# Antibody Fv designs against a DUF3024 domain-containing protein

Target, a DUF3024 domain-containing protein from unclassified Parcubacteria: MDKFIEKIEKKFKVPDRAADKVHMKAEKVHGGYLIYESRLKWDDEKEWIKIEAAKIIFRKNPEKFLIYWKRASGKWEFYAGCRSFASALNIIDKDSHGCFWG

Starting Fv, numbered sequentially along each chain: VH: QVQLVQSGAEVKKPGSSVKVSCKASGGSFSQFAISWVRQAPGQGLEWMGGISPILGTTNYAQKFQGRVTITADESTSTAYMELSSLRSEDTAVYYCARGGGDKGNTSRRIGTSFEIWGQGTTVTVSS VL: QSALTQPASVSASPGQSITISCTGTSSDIGGLDSVSWYQQHPGKAPKLLIFDVSKRPSGVSHRFSGSKSGNTASLTISGLQAEDEADYYCSSLDSNGELVFGTGTKVTVL

Co-folded model of the target and the binder:
């Protein structure tokens, strides 16, 4: 298991009572990881949908973690850089500017 | 289809509290946030706060912090809004509302856009 | 949290198009994509017309369209009909994660 996927999925784990309808997931993408919600569609509960929340892109020299959020147009926009993966997850979790969770 | 059905009209005295219920049917309750929005007579819409049943978290508008309590009971698919220390300015129609299936919000977002609305509950505060 | 600014009223004849403005700041409408528009008939709950600036929920007429430029969002109603006579509200997240509604616009069909 990819250790960064494990950290993301642990950080954003939904309560067990909701786990059959909602999952917070990560997947590897070019240069980093995508964080998304996988859930049953609210109006019919038959179709699973994917809602992309954030990307973390790894940069080297120096090591940095670049955080992106998805605009309504579908474009990924830079939010902030930080020095650790844990800090990137905390920034996404707090969502101080309303960018990541919709 | 999803419906939100609210409790009936209330007449209250200043200084008292009111608790309005909002029962969801025809869809999942735990996956989406429920928000409360009020509208005083002849006035616009005012967001009061909301609750995420999945996370058990609340977010209150600063104006109502300390006077409003929003809760949810998953076993009955019902959300509640309690407003304390009522004044005549609190006379309004109180709506519960939630997002719909087509919007791009996650289950963690409280109070962004509302496709499904309750019928409204009139609260009158008079001496 | 300050309300978003809308014109108090707009009127036009059937078949015409109207545009309703909703003005905020660079930290809400300008910087985020969370603008919604609602229609409200007297005595009824609001109905969502537009979310995420320009998207329509299923079942909402293509006569309603949304856009933004800078700190101002706009709702356009084309082919105005008698049933479009209602109050219209915009909303947006502010920079503190609170939802803010606009001041409201009464549309009159002449």
């Amino acid at each position: 298991m990819d250790k960064f996927i494990e950290k993301i999925e642990k950080k954003f784990k939904v309560p067990d009572r909701a786990a059959d309808k909602v999952h917070m997931k990560a997947e590897k993408v070019h240069g980093g990881y995508l964080i998304y919600e996988s859930r049953l569609k609210w109006d019919d509960e038959k179709e699973w949908i994917k809602i992309e929340a954030a990307k973390i892109i790894f940069r080297k020299n120096p090591e940095k973690f670049l955080i992106y959020w998805k605009r309504a147009s579908g474009k990924w926009e830079f939010y902030a850089g930080c020095r650790s993966f844990a800090s990137a997850l905390n920034i996404i979790d707090k969502d101080s500017h309303g960018c990541f969770w919709g | 289809q999803v419906q939100l059905v609210q409790s009936g009209a209330e007449v209250k005295k200043p200084g008292s509290s009111v608790k309005v219920s909002c029962k969801a049917s025809g869809g999942s309750f735990s996956q989406f946030a429920i928000s409360w929005v009020r509208q005083a007579p002849g006035q616009g819409l005012e967001w009061m706060g909301g609750i995420s049943p999945i996370l058990g978290t609340t977010n209150y508008a600063q104006k109502f912090q300390g006077r409003v309590t929003i809760t949810a009971d998953e076993s009955t698919s019902t959300a509640y809004m309690e407003l304390s220390s009522l004044r005549s300015e609190d006379t309004a129609v109180y709506y519960c509302a939630r997002g719909g299936g087509d919007k791009g919000n996650t289950s963690r977002r409280i109070g962004t856009s509302f496709e499904i609305w309750g019928q409204g509950t009139t609260v009158t505060v008079s001496s | 949290q300050s309300a978003l600014t809308q014109p108090a009223s707009v009127s036009a004849s059937p078949g015409q198009s109207i545009t309703i403005s909703c003005t905020g700041t660079s930290s809400d409408i300008g910087g985020l994509d969370s603008v919604s528009w609602y229609q409200q008939h007297p005595g009824k709950a609001p109905k969502l017309l537009i979310f995420d600036v320009s998207k329509r929920p299923s079942g909402v007429s293509h006569r309603f369209s949304g856009s933004k430029s800078g700190n101002t969002a706009s709702l356009t109603i084309s082919g105005l009909q008698a049933e479009d006579e209602a109050d219209y509200y915009c909303s947006s997240l502010d920079s503190n994660g609170e939802l803010v509604f606009g001041t409201g616009t009464k549309v009159t069909v002449l």

All structures and outcomes here are computed predictions, not laboratory measurements.

## The CDR3 loops and CDR-L1

The first design puts glutamine in place of VL Ser95, which only grazes target Ser96. This may leave the binder about as potent as the baseline, the starting Fv, in the prediction. Glutamine also just brushes target Ser96, suggesting a peripheral position, and is not kept.

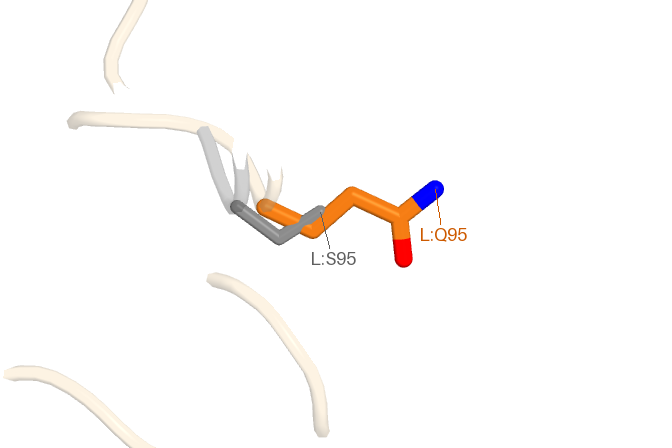
Glutamine in place of VL Ser95, with no target residue near enough to draw; close-ups show old side chains in gray, new ones in orange and target residues in blue. Each close-up shows one of several predicted models, with close polar atoms joined by dashes; the text goes by what most predictions agree on, which may be fewer bonds.

Next, aspartate replaces VH Thr106, which packs against target Glu37, Ile51 and Trp101 and hydrogen-bonds to the Trp101 backbone. Placed in the baseline, it shifts predicted binding very unfavorably. No reliable pose emerges. A carboxylate probably suits neither the hydrophobic neighbors nor the negative charge of target Glu37.

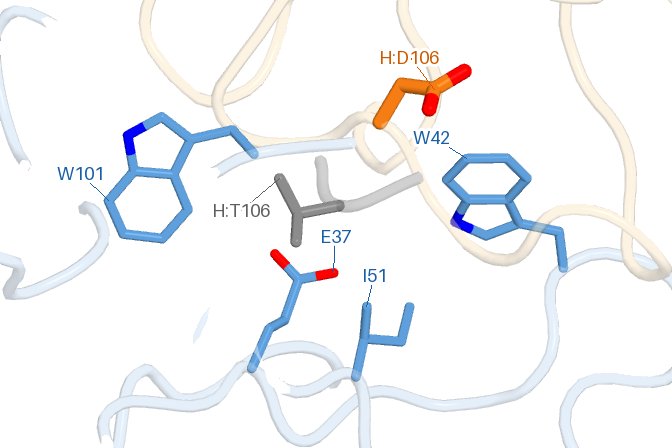
Aspartate in place of VH Thr106, overlaid on the earlier pose with target Glu37, Trp42, Ile51 and Trp101.

Lysine is evaluated in place of VH Asn105, whose backbone bonds to target Arg39 and whose side chain bonds to the target Gly102 backbone. It helps predicted binding. Lysine keeps the Arg39 bond and lies against target Trp42 and Gly102, while VH Asp102 gains a salt bridge to target Arg39 and packing on Ile49. The long aliphatic stem may help seat the loop. This design becomes the baseline.

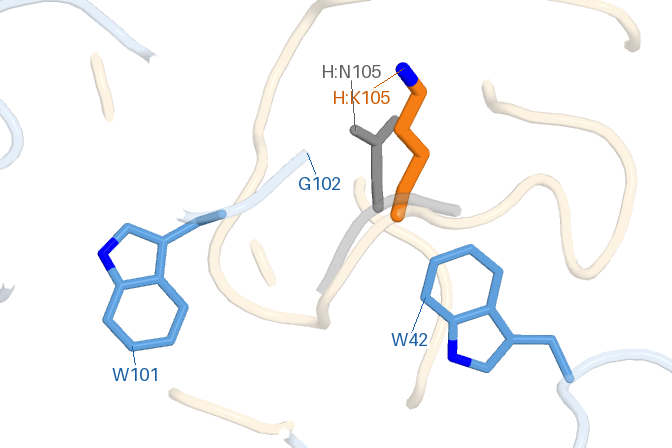
Lysine in place of VH Asn105, with target Trp42, Trp101 and Gly102.

The following design has lysine in place of VH Arg108 and alanine in place of VL Asp33. The arginine bonds to both the carboxylate and backbone of target Asp93 and rests on Trp101; the aspartate pairs with target Arg71 and holds Ala72. With both substitutions, the binder likely ranks far below the baseline in predicted binding. Lysine retains the salt bridge but not the backbone bond, and alanine gives up Arg71 and Ala72. Either loss could be responsible.

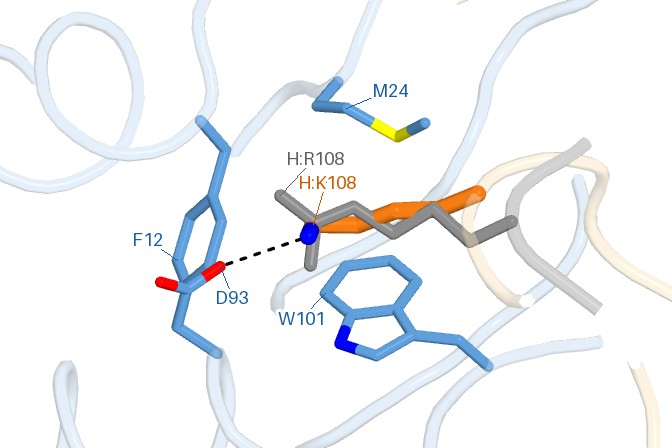
Lysine in place of VH Arg108, with target Phe12, Met24, Asp93 and Trp101.

## CDR-H2 beside target Arg17

VH Ile54 bonds through its backbone to target Arg17 and nestles against Ala18, Lys21 and Val22. Leucine in its place may render the binder less potent, according to the prediction. In this model it keeps everything but the Lys21 contact. The chemistry is so similar that shape is the likely issue.

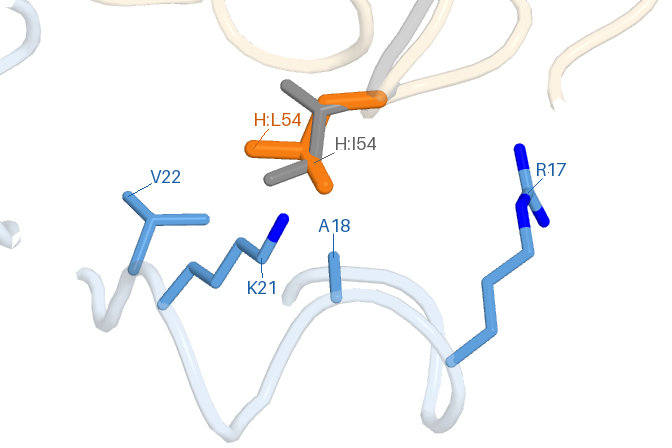
Leucine in place of VH Ile54, with target Arg17, Ala18, Lys21 and Val22.

Phenylalanine then replaces VH Pro53, whose backbone also bonds to target Arg17. In the baseline, it shifts modelled binding unfavorably. That bond disappears, along with the salt bridge from VH Glu74 to the same arginine. Proline's rigidity may hold the loop in shape for both.

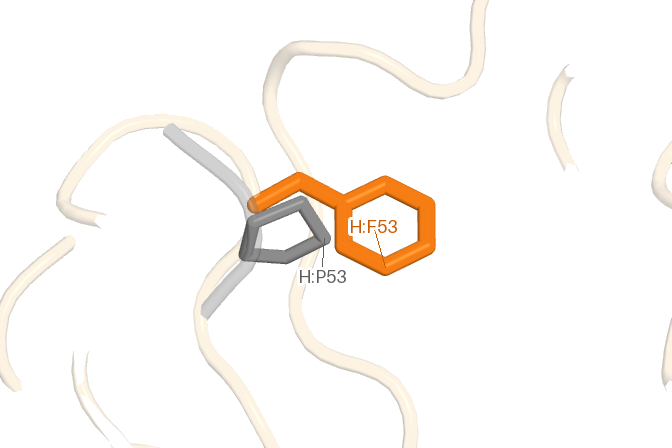
Phenylalanine in place of VH Pro53, with no target residue close enough to draw.

## The CDR1 loops and adjoining heavy-chain contacts

Two substitutions are evaluated together: tryptophan in place of VH Phe32, which rests on target Trp42, and lysine in place of VL Asp33, the partner of target Arg71. They hurt predicted binding. The pose shifts, with tryptophan still on target Trp42 but lysine now against His97. Reversing the charge beside target Arg71 is a plausible cause, though the larger ring may contribute.

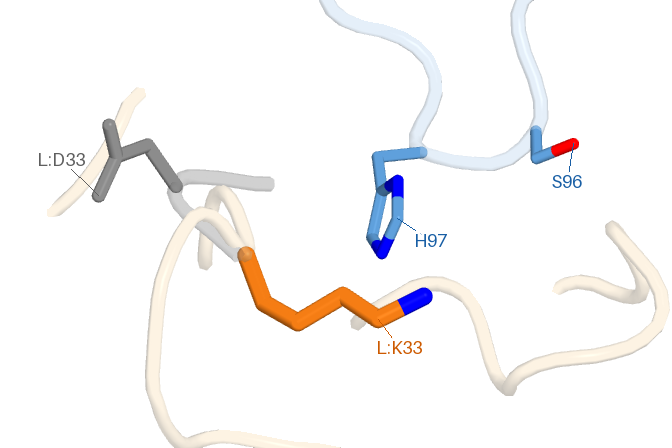
Lysine in place of VL Asp33, with the old binder overlaid on the new pose beside target Ser96 and His97.

Another design combines asparagine in place of VH Arg108, which engages target Asp93 and Trp101, with threonine in place of VL Leu32, loosely set near target Trp69 and His97. With these, the binder is expected to rank far below the baseline. Asparagine hardly reaches target Trp101, VH Arg109 takes over Asp93, and threonine bonds to the target His97 backbone. Losing arginine's reach and charge is a likely cost, but neither substitution is isolated.

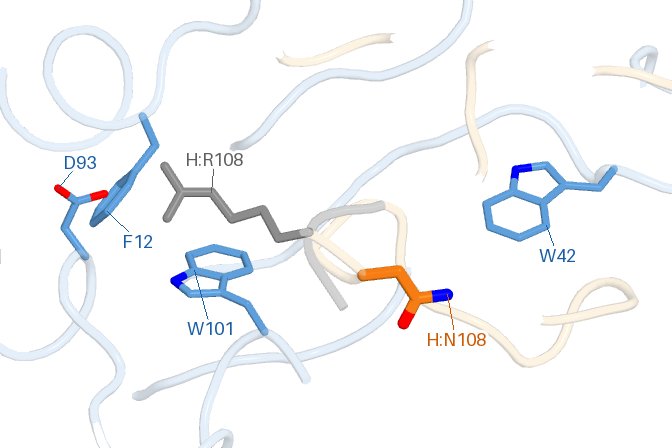
Asparagine in place of VH Arg108, with target Phe12, Trp42, Asp93 and Trp101.

VH Ser28 hydrogen-bonds to and packs against target Glu45. Glycine in its place may lower the binder's predicted potency. The Glu45 contacts vanish, leaving only a faint touch on target Trp42, so the serine hydroxyl appears useful.

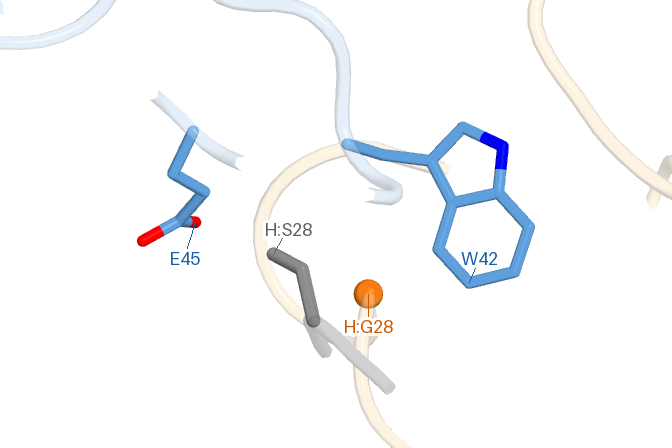
Glycine in place of VH Ser28, with target Trp42 and Glu45.

Asparagine next replaces VH Ser107, which bonds to target Glu37 through both backbone and hydroxyl. Introduced into the baseline, it shifts computed binding very unfavorably. The residue leaves Glu37 for a main-chain bond with target Trp101, and VH Ser28 and Gln31 lose contacts too. The longer amide may not fit where serine sits.

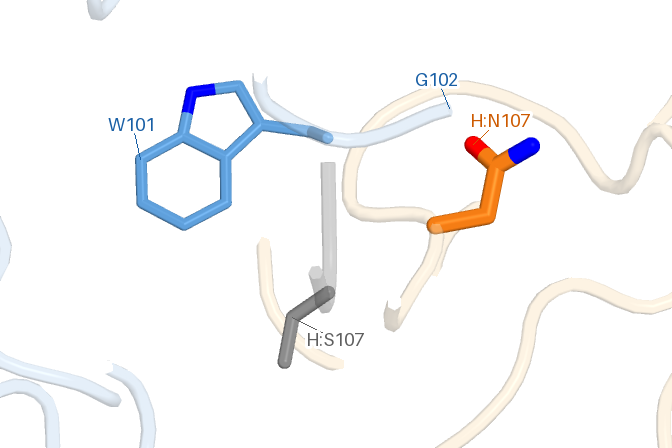
Asparagine in place of VH Ser107, with the old binder overlaid on the new pose beside target Trp101 and Gly102.

Tryptophan is evaluated in place of VH Leu55, which leans on target Val14. It hurts modelled binding. The ring additionally reaches target Pro15 and Met24, but VH Thr106 loses its main-chain bond to target Trp101 and VH Arg109 its bond to Gly98. Extra bulk here may unsettle CDR-H3.

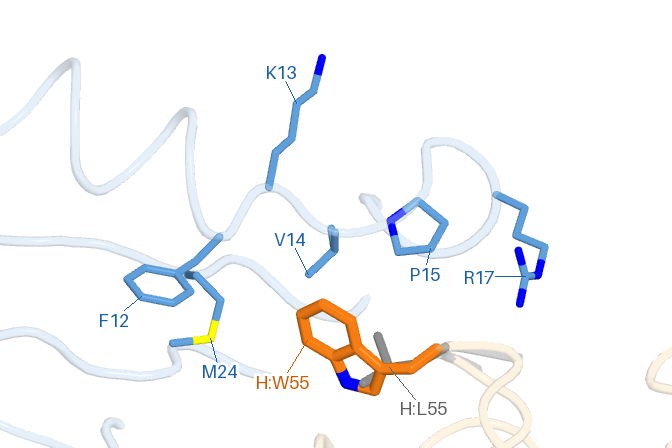
Tryptophan in place of VH Leu55, with target residues including Val14, Pro15 and Met24.

The next design has methionine in place of VH Gln31 and valine in place of VH Ser107. The glutamine packs against target Lys21 and Trp42 and bonds to Glu45 and the Leu40 backbone; the serine bonds to target Glu37. With this pair, the binder likely ranks above the baseline in predicted binding. Methionine lies along target Lys21 and Arg39, and valine keeps the backbone bond to Glu37 while packing against it. Both may exploit the aliphatic stems of charged residues, though neither can be credited alone. The pair is carried forward as the baseline.

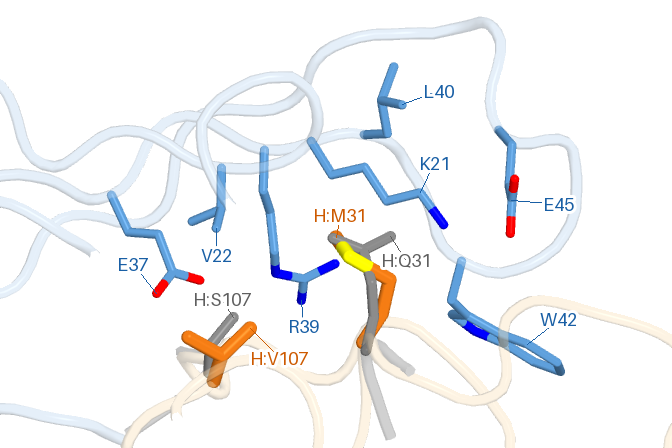
Methionine in place of VH Gln31 and valine in place of VH Ser107, with target residues including Lys21, Glu37 and Arg39.

## CDR-H2, CDR-H3 and the light-chain edge

Leucine in place of VH Ile54, on the target's Ala18, Lys21 and Val22 patch, now comes with glutamate in place of VH Gly104, which skims target Ile51 and Gly102. Together they may render the binder much less potent in the prediction. Leucine again misses Lys21, glutamate scarcely meets Ile51, and VH Asp102 loses its salt bridge to target Arg39. The loop may need glycine's flexibility, but the glutamate is not tested alone.

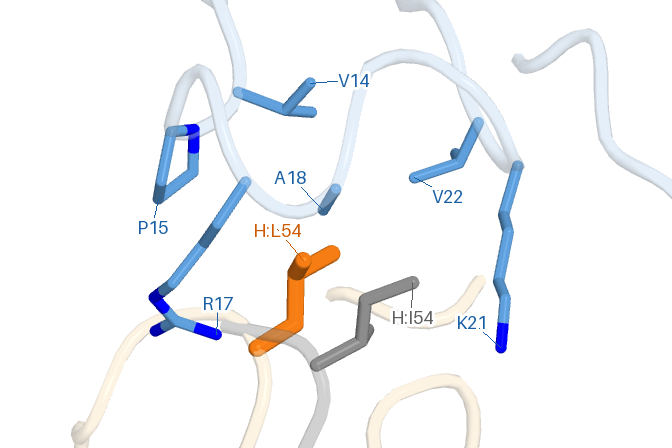
Leucine in place of VH Ile54, with target residues including Arg17, Ala18, Lys21 and Val22.

Proline in place of VH Gly101 is paired with lysine in place of VL Leu93; the original residues lightly touch target Trp42 and Gly98, respectively. Placed in the baseline, the pair leaves predicted binding about where it was. Proline makes no lasting contact. Lysine bonds to the backbones of target Gly98 and Gly102 while VH Arg109 loses its Gly98 bond, perhaps an even trade. Neither is kept.

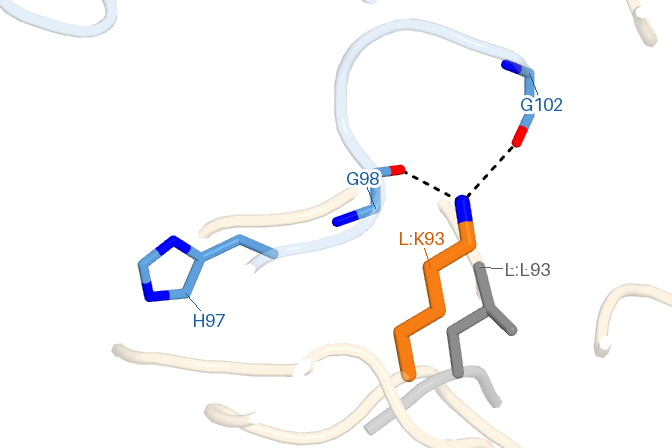
Lysine in place of VL Leu93, with target His97, Gly98 and Gly102.

Leucine in place of VH Ile54, at the same patch, is also evaluated with serine in place of VL Asn96, which grazes target Ser96. The combination hurts computed binding. Serine remains peripheral, leucine lacks the Lys21 contact, and VH Val107 stops packing on target Glu37. Leucine's earlier result makes it the likelier cause.

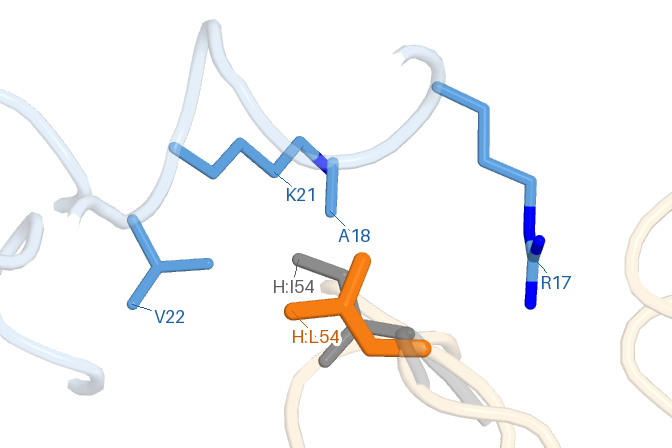
Leucine in place of VH Ile54, with target Arg17, Ala18, Lys21 and Val22.

Lysine in place of VL Leu93, on the fringe of target Gly98, then appears by itself. With it, the binder is predicted to rank below the baseline. Lysine makes the same backbone bonds as before, but VH Arg109 loses both Gly98 and its salt bridge to target Asp95. The two cations may compete for one site, a cost the accompanying proline may have offset earlier.

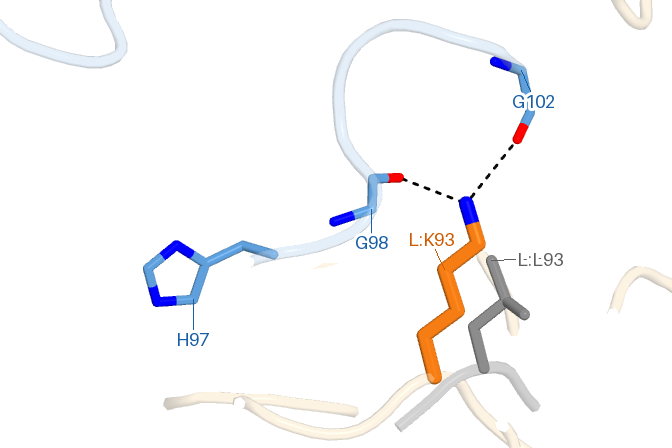
Lysine alone in place of VL Leu93, with target His97, Gly98 and Gly102.

Leucine alone in place of VH Ile54, which contacts target Arg17, Ala18, Lys21 and Val22, may render the current baseline less potent in the model. This time all of those contacts survive, so losing Lys21 cannot be the general explanation. VH Thr106 and Val107 each lose a contact, and isoleucine's beta-branched shape may simply seat the binder better.

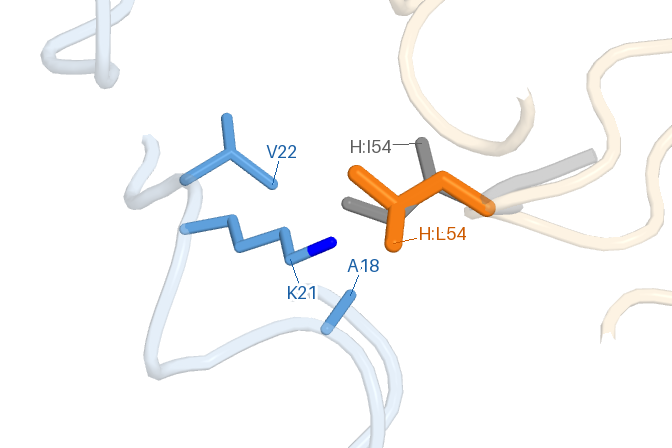
Leucine alone in place of VH Ile54, with target Ala18, Lys21 and Val22.

Tyrosine replaces VL Leu32, which sits loosely by target Trp69, Arg71 and His97 through Cys99. In the baseline, it leaves expected binding essentially unchanged. The ring packs against target Trp69, Tyr79, His97 and Cys99, but VH Arg108 and Arg109 lose their bonds to the target backbone at Asp93 and Gly98. Gains and losses may cancel, and leucine stays.

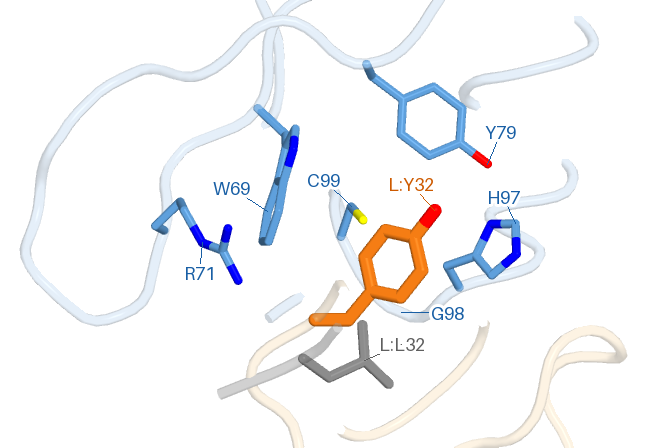
Tyrosine in place of VL Leu32, with target residues including Trp69, Tyr79, His97 and Cys99.

## The whole interface

The best design carries methionine in place of VH Gln31, lysine in place of VH Asn105 and valine in place of VH Ser107. It is predicted to bind far better than the starting Fv, with a confidently modelled interface.

Its sequence: VH: QVQLVQSGAEVKKPGSSVKVSCKASGGSFSMFAISWVRQAPGQGLEWMGGISPILGTTNYAQKFQGRVTITADESTSTAYMELSSLRSEDTAVYYCARGGGDKGKTVRRIGTSFEIWGQGTTVTVSS VL: QSALTQPASVSASPGQSITISCTGTSSDIGGLDSVSWYQQHPGKAPKLLIFDVSKRPSGVSHRFSGSKSGNTASLTISGLQAEDEADYYCSSLDSNGELVFGTGTKVTVL

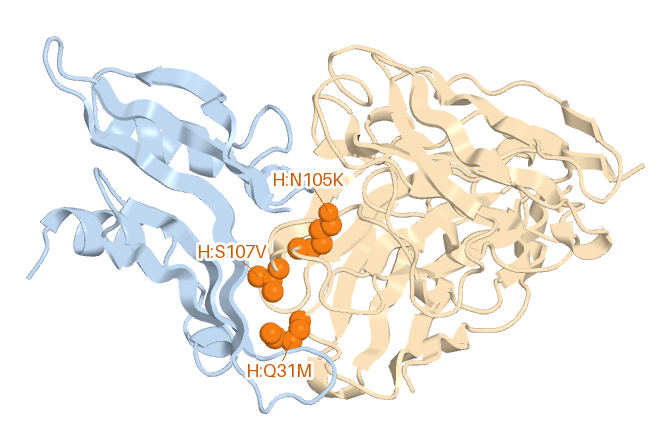
The final complex, with the target in pale blue, the binder in pale orange and side chains that differ from the start as orange spheres.

The predictions favor an interface centered on CDR-H3. They prefer lysine at VH 105, threonine at VH 106 against target Glu37, Ile51 and Trp101, and a compact residue at VH 107 whose backbone still bonds to target Glu37. The best model also pairs VH Asp102 with target Arg39, VH Arg108 with target Asp93, and VH Arg109 with target Asp95.

Around that center, they favor a hydroxyl at VH 28 for target Glu45, proline and isoleucine at VH 53 and 54 by target Arg17, and leucine over tryptophan at VH 55. Methionine at VH 31 is supported only together with VH Val107. Keeping VH Arg108, and VL Asp33 opposite target Arg71, looks prudent, although both are changed only in pairs.

The predictions disfavor aspartate at VH 106, asparagine at VH 107, leucine at VH 54 and a lone lysine at VL 93. Added contacts at the edges bring no predicted gain in the designs where CDR-H3 gives up its own bonds to the target backbone.